# Tuning a minibinder against a putative transcriptional regulator

The starting design is an 84-residue helical minibinder that sits against the strands and loops of a putative transcriptional regulator from Alphaproteobacteria. Every structure and binding outcome here comes from computation rather than experiment.

Target sequence: MNTHDPALLPLPSDDDTLIRRADVQAYLGIAPQTLARWAHEGQGPRFIKMGSKLVAYRAGDLRRWLETCQISSTI

Starting design: SKRKKKIKEMEEALLQLLRNFVESKPEYAKKFSKKKLRKLVKKAIKEYLKENPDASLDEEDQYFINIIKIFQYLRKVLKKKLSQ

Backbone model:
Amino acid sequence: MNTHDPALLPLPSDDDTLIRRADVQAYLGIAPQTLARWAHEGQGPRFIKMGSKLVAYRAGDLRRWLETCQISSTI
Amino acid sequence: SKRKKKIKEMEEALLQLLRNFVESKPEYAKKFSKKKLRKLVKKAIKEYLKENPDASLDEEDQYFINIIKIFQYLRKVLKKKLSQ
Repeated sequence: MNTHDPALLPLPSDDDTLIRRADVQAYLGIAPQTLARWAHEGQGPRFIKMGSKLVAYRAGDLRRWLETCQISSTI
Repeated sequence: SKRKKKIKEMEEALLQLLRNFVESKPEYAKKFSKKKLRKLVKKAIKEYLKENPDASLDEEDQYFINIIKIFQYLRKVLKKKLSQ
């Protein structure tokens, strides 16, 4: 998922670094509206609601969600 | 009030952040219950707002920065308490 997007920023190594929903696109290439729709459907990365309008993601939760999305070889 | 509602929202966000931090570290999970973490969060918010009376709770960028600063402080407090 994140192996062939050279225009994307690397996720911060500190799992507790916060990335607002609007800013996730710079790291994962996923639009904020897509993240919002997934959250509404009970899907997507775990998030933190910081008020009625503000949502953020932990870098570690994004990383682990990406790992669950990858189809890896079983060999 | 509107201010009290914003403080409660900060409390819930910080509690979730702190619980996520604790969940990733077994030694923290044993020592810090949800109730204990909430007490620390409430105290930290109160102290932060007292020390930063001009910190906006309505401006989105400042609100996010407030949460980041309080969370960084709380991680340090937990590390100190774990070493005691």

Binder helices 1 and 4 form the interface. Their Ala13, Leu17, Tyr63, Phe64 and Ile67 cover a hydrophobic patch made of target Leu18, Ile48, Met50 and Leu54. Around it, binder Glu23, Asp61 and Arg75 form salt bridges with target Arg46, Arg20 and Asp14, respectively. Each trial mutates the baseline, meaning the best design so far, and is compared with it.

## Trial 1: p.Ala13Trp/p.Phe64Leu

Here p.Ala13Trp/p.Phe64Leu keeps predicted binding about steady. On helix 1, tryptophan retains alanine's contact with target Met50 and also reaches Gly51. On helix 4, the smaller leucine stays against target Arg20, Met50 and Leu54 but lets go of Leu18.

The binder shifts, so that its Glu60 gains a salt bridge to target Lys53 while its Tyr63 loses a hydrogen bond to the target Met50 backbone. Gains and losses may cancel, and the baseline stands.

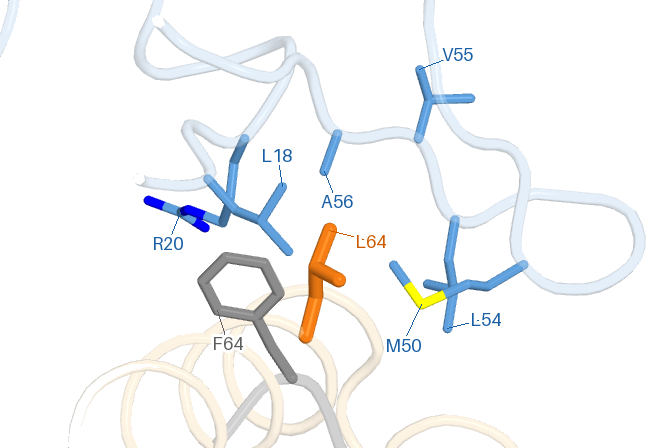
The p.Phe64Leu site near target Leu18, Arg20, Met50 and Leu54, with the old side chain gray, the new one orange and target residues blue. Each close-up shows one of several predicted models, with close polar atoms joined by dashes; the text goes by what most predictions agree on, which may be fewer bonds.

## Trial 2: p.Gln16Glu

When p.Gln16Glu is introduced into the baseline, predicted binding improves. This helix 1 position rests against target Ile48 both before and after, but glutamate adds a salt bridge to target Arg46. The two side chains are nearly the same shape, so the negative charge is the likely benefit. Glu16 is carried forward.

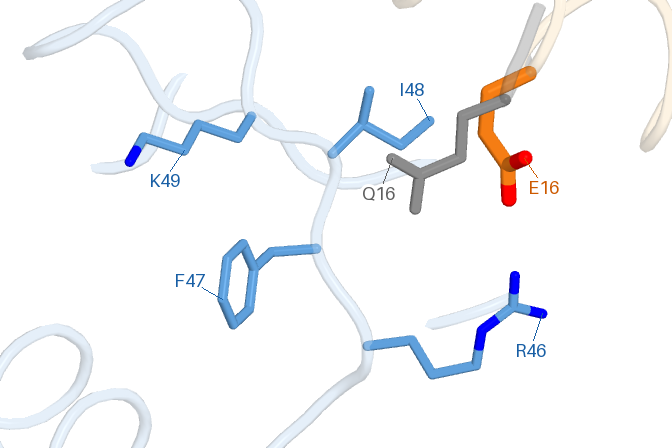
Binder p.Gln16Glu beside target Arg46, Phe47, Ile48 and Lys49.

## Trial 3: p.Asn20Asp/p.Phe64Tyr

The modelled affinity of the p.Asn20Asp/p.Phe64Tyr variant, set against the baseline, comes out far behind. Beforehand, binder Asn20 touches target Arg58 and binder Phe64 lies in the hydrophobic patch. The variant cannot be placed reliably on the target, so there are no new contacts to read. Burying tyrosine's hydroxyl could be costly, but the aspartate may also contribute. Neither is kept.

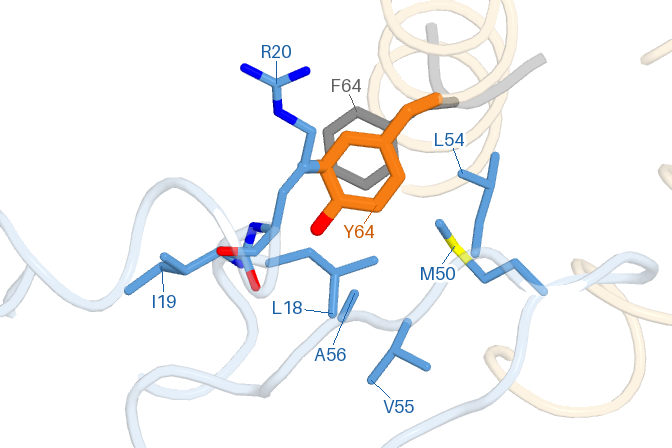
Binder p.Phe64Tyr with target Leu18, Arg20, Met50 and Leu54.

## Trial 4: p.Ile67Ala

Here p.Ile67Ala leaves computed binding roughly unchanged. Isoleucine on helix 4 leans on target Met50, which alanine only grazes. That contact appears dispensable, perhaps because other binder residues also cover the methionine. The baseline retains Ile67.

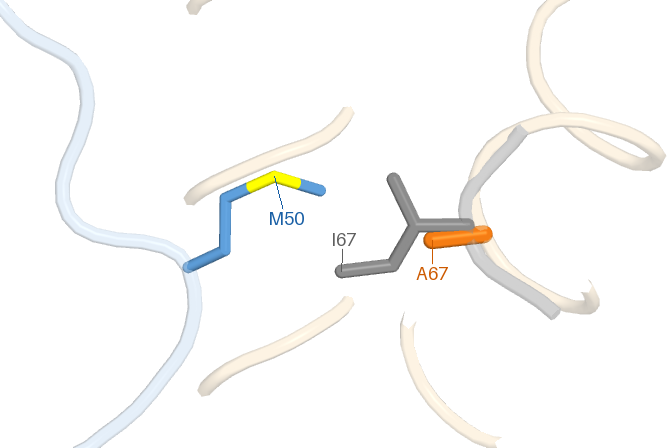
Binder p.Ile67Ala next to target Met50.

## Trial 5: p.Leu17Ile/p.Phe64Gln

When p.Leu17Ile/p.Phe64Gln is introduced, predicted binding declines sharply. Isoleucine on helix 1 keeps leucine's contacts with target Leu18 and Met50 but misses Ile48. Glutamine gives up phenylalanine's contacts with target Leu18 and Met50, and hydrogen-bonds to target Arg20 and the Lys53 backbone.

The binder moves, gaining some contacts but losing the salt bridges from its Glu16 and Glu60 to target Arg46 and Arg20. The new hydrogen bonds probably fail to repay the lost hydrophobic packing, although neither mutation is isolated. Both are dropped.

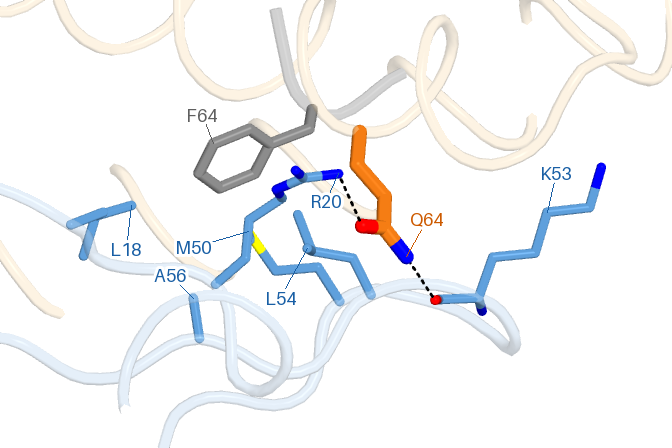
Binder p.Phe64Gln among target Leu18, Arg20, Met50, Lys53 and Leu54.

## Trial 6: p.Leu17Ile/p.Phe64Leu/p.Arg75Gln

The expected affinity of p.Leu17Ile/p.Phe64Leu/p.Arg75Gln falls far behind the baseline's, and no dependable bound arrangement emerges. Binder Leu17 and Phe64 normally cover the hydrophobic patch, and glutamine lacks the charge that pairs Arg75, on helix 4, with target Asp14. Leu64 is tolerated alongside Trp13 in trial 1, while Ile17 also features in the decline of trial 5. That casts suspicion on Ile17 without proving it responsible. The baseline stands.

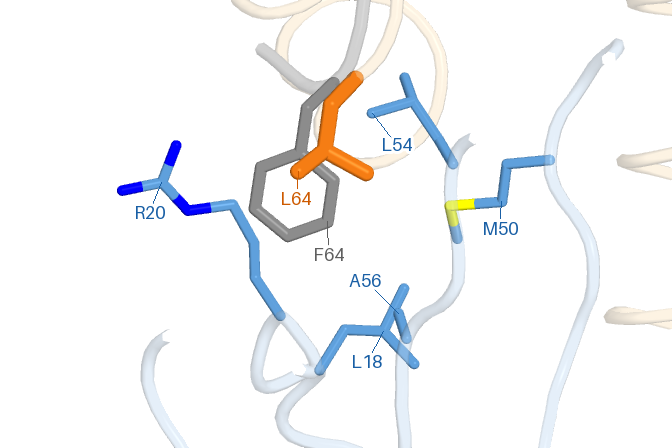
Binder p.Phe64Leu with target Leu18, Arg20, Met50, Leu54 and Ala56.

## Trial 7: p.Phe71Ile

Here p.Phe71Ile lowers predicted binding. The phenylalanine on helix 4 lies against target Asp16, whereas isoleucine finds no lasting partner. Binder Arg75 now touches that aspartate, apparently without compensating. The ring's reach and broad face probably matter more than hydrophobicity alone, and Phe71 stays.

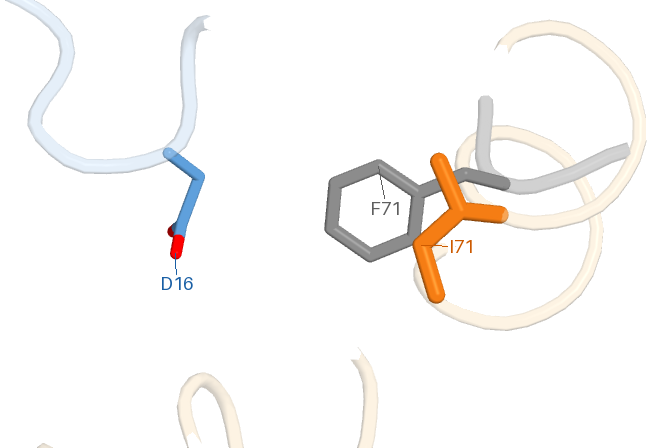
Binder p.Phe71Ile and target Asp16.

## Trial 8: p.Met10Pro/p.Phe21Tyr/p.Tyr63Met

When p.Met10Pro/p.Phe21Tyr/p.Tyr63Met is introduced, modelled binding holds about steady. Binder Met10 has no persistent contact, and proline only brushes target Met50. Either ring at binder position 21 meets target Asp16. Binder Met63 loses tyrosine's hydrogen bond to the target backbone but still touches Met50 and Leu54, and adds Gly51.

That hydrogen bond therefore seems replaceable. Proline usually strains a helix, and any such cost could be masked here. None of the mutations is kept.

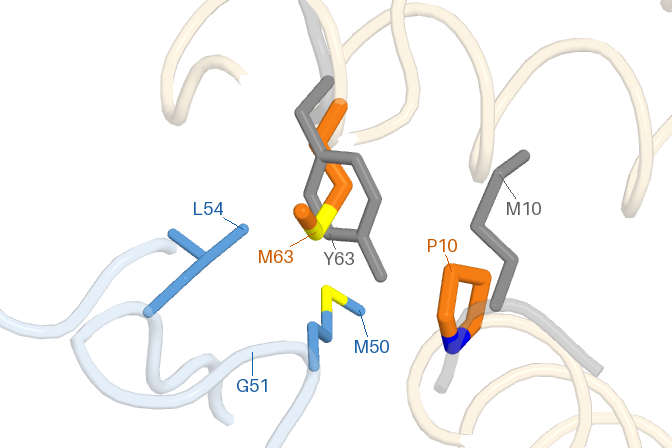
Binder p.Tyr63Met and p.Met10Pro near target Met50, Gly51 and Leu54.

## Trial 9: p.Asn20Met

The computed affinity of the p.Asn20Met variant comes out about even with the baseline's. Asparagine on helix 1 touches target Arg58, and the longer methionine extends to Arg46 and Ile48 as well. However, binder Glu16 and Glu60 lose their salt bridges, which may offset the extra packing. The mutation is not adopted.

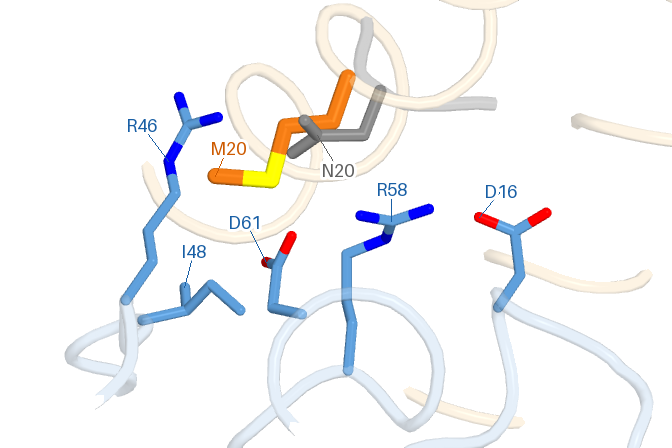
Binder p.Asn20Met among target Arg46, Ile48 and Arg58.

## Trial 10: p.Lys25Arg/p.Tyr63Leu

Here p.Lys25Arg/p.Tyr63Leu raises predicted binding. In a binder loop, Lys25 scarcely reaches target Asp16, while arginine forms a salt bridge with it. On helix 4, leucine keeps target Leu54 but gives up tyrosine's packing and hydrogen bond with Met50. Binder Glu60 also moves from target Leu54 to Lys53, and binder Glu16 loses its bridge to target Arg46.

Arginine's broad guanidinium group suits a carboxylate and plausibly helps, but the two contributions cannot be separated. Both mutations join the baseline.

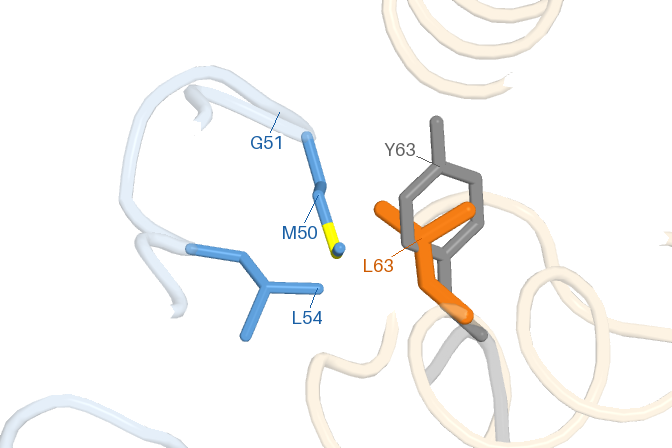
Binder p.Tyr63Leu with target Met50, Gly51 and Leu54.

## Trial 11: p.Glu9Asp/p.Ala13Leu/p.Arg25Ser

When p.Glu9Asp/p.Ala13Leu/p.Arg25Ser is introduced, expected binding drops steeply. On helix 1, Asp9 settles against target Met50, which Glu9 only skims, and Leu13 adds target Ile48 to alanine's Met50 contact. Meanwhile, serine abandons the salt bridge to target Asp16, and binder Ile67 comes away from target Met50. The missing bridge is a plausible cause, as is crowding by leucine. The baseline stands.

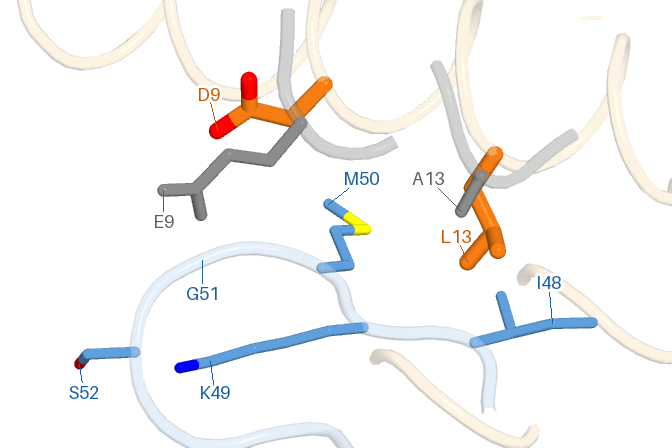
Binder p.Ala13Leu and p.Glu9Asp along target residues Ile48 to Ser52.

## Trial 12: p.Glu9Asp

The predicted affinity of p.Glu9Asp alone comes out roughly level with the baseline's. Glutamate skims target Met50, Gly51 and Ser52, and the shorter aspartate skims just Met50, so little is at stake. This suggests that the drop in trial 11 involves Leu13, Ser25 or both. The baseline is unchanged.

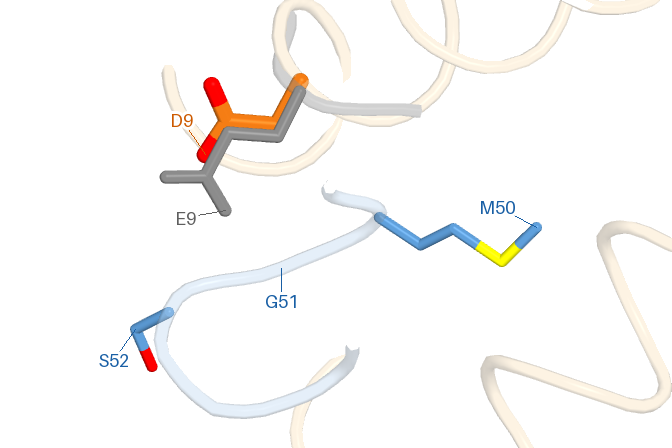
Binder p.Glu9Asp near target Met50, Gly51 and Ser52.

## Trial 13: p.Asn20Ile

Here p.Asn20Ile raises modelled binding. In this baseline, asparagine hydrogen-bonds to target Arg46 and touches Arg58. Isoleucine nestles against both arginines, whose long side chains offer nonpolar surface as well as charge, while binder Phe21 eases away from target Asp16.

Methionine brings no gain in trial 9, so hydrophobicity alone seems insufficient. Isoleucine's compact, branched shape or the different baseline may account for the contrast. Ile20 is carried forward.

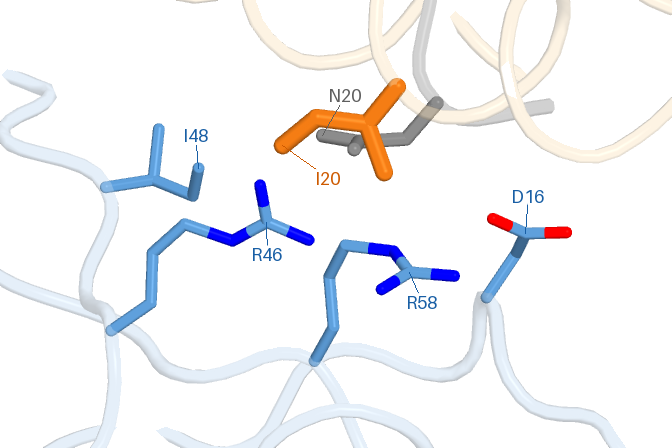
Binder p.Asn20Ile with target Asp16, Arg46, Ile48 and Arg58.

## Trial 14: p.Phe21Tyr

When p.Phe21Tyr is introduced, computed binding holds about steady. Tyrosine on helix 1 restores the contact with target Asp16 that phenylalanine now hardly makes. As in trial 8, the hydroxyl seems tolerated without adding much, and Phe21 stays.

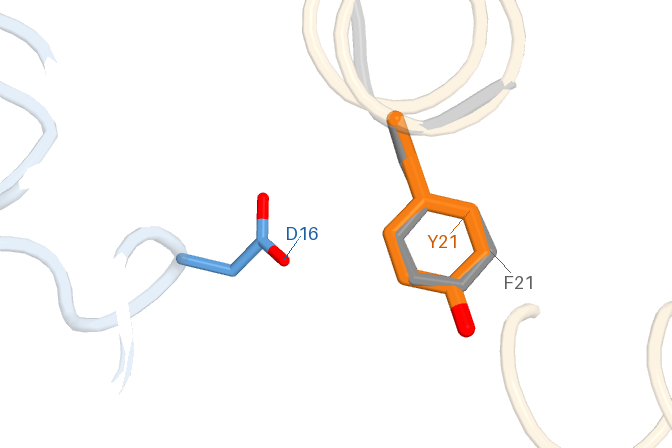
Binder p.Phe21Tyr beside target Asp16.

## Trial 15: p.Glu60Asp

The expected affinity of the p.Glu60Asp variant, set against the baseline, comes out about even. Glutamate on helix 4 forms a salt bridge with target Arg20 and touches Lys53. The shorter aspartate instead rests on target Leu54, with which binder Phe64 also regains contact. The exchange appears balanced, and the baseline stands.

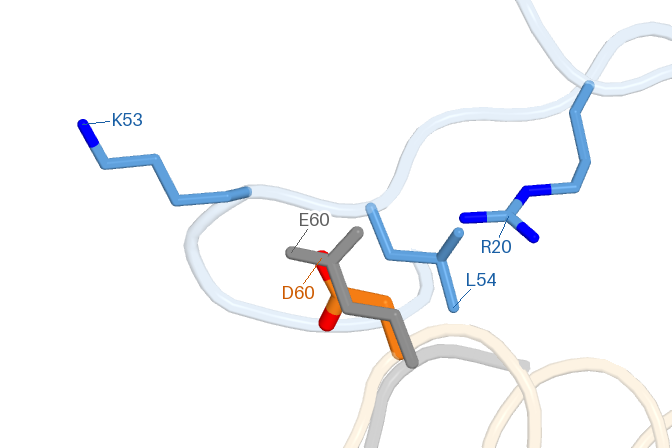
Binder p.Glu60Asp with target Arg20, Lys53 and Leu54.

## Trial 16: p.Glu9Asp/p.Glu60Asp/p.Leu63Met

Here p.Glu9Asp/p.Glu60Asp/p.Leu63Met raises predicted binding. Binder Asp9 turns a glancing contact with target Gly51 into a closer one, and Asp60 again trades target Arg20 and Lys53 for Leu54. Methionine at binder position 63 meets target Leu54, just as leucine does.

Each aspartate is neutral alone, which points to the flexible methionine or to the combination, but the contacts do not settle which. All three mutations are kept.

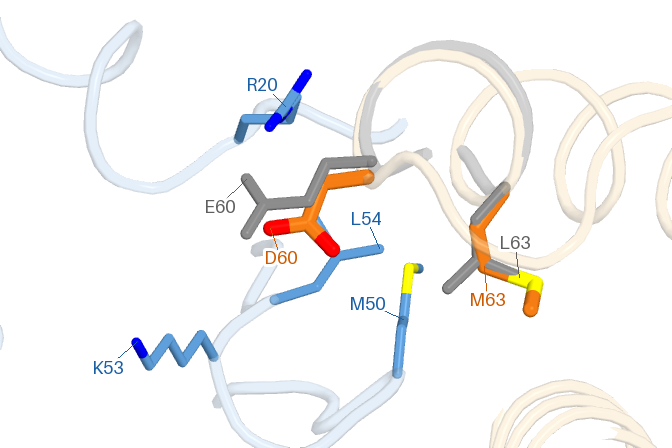
Binder p.Glu60Asp and p.Leu63Met near target Arg20, Met50, Lys53 and Leu54.

## The resulting design and what the target favors

The best design comes from trial 16 and differs from the start by p.Glu9Asp/p.Gln16Glu/p.Asn20Ile/p.Lys25Arg/p.Glu60Asp/p.Tyr63Met. It is predicted to bind far better than the starting design, and its interface is modelled with confidence.

Final design: SKRKKKIKDMEEALLELLRIFVESRPEYAKKFSKKKLRKLVKKAIKEYLKENPDASLDEDDQMFINIIKIFQYLRKVLKKKLSQ

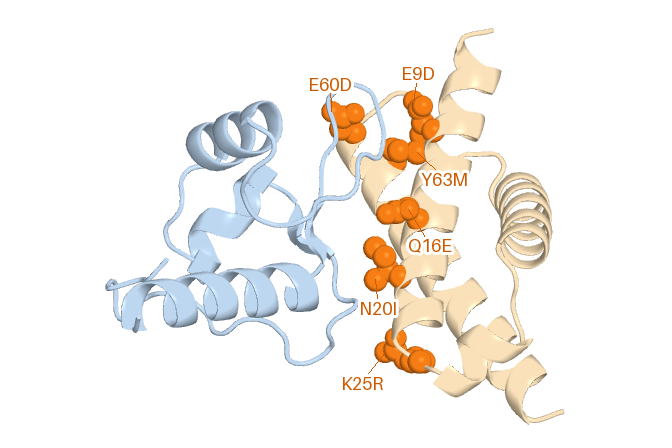
The final complex, with the target pale blue, the binder pale orange and side chains that differ from the start as orange spheres.

The predictions favor a hydrophobic center, with binder Leu17 and Phe64 covering target Leu18, Ile48 and Met50. Beside it, they prefer glutamate at binder position 16, near target Arg46, and isoleucine at 20, against target Arg46 and Arg58. The target's acidic loop is well matched by binder Phe71 and Arg25 at Asp16, and by binder Arg75 at Asp14, though neither arginine is tested alone. Binder Asp61 pairs with target Arg20 but is never varied.

Binder position 63 accepts leucine or methionine against target Leu54 without needing a hydrogen bond. Positions 9 and 60 take either acidic residue, with aspartates favored alongside Met63, while 21 tolerates tyrosine and 67 tolerates alanine.

The predictions argue most directly against replacing the binder's Phe71 with isoleucine. On the less certain evidence of combined mutations, they also discourage polar groups at 64, isoleucine at 17, aspartate at 20, leucine at 13 and removal of the positive charge at 25 or 75.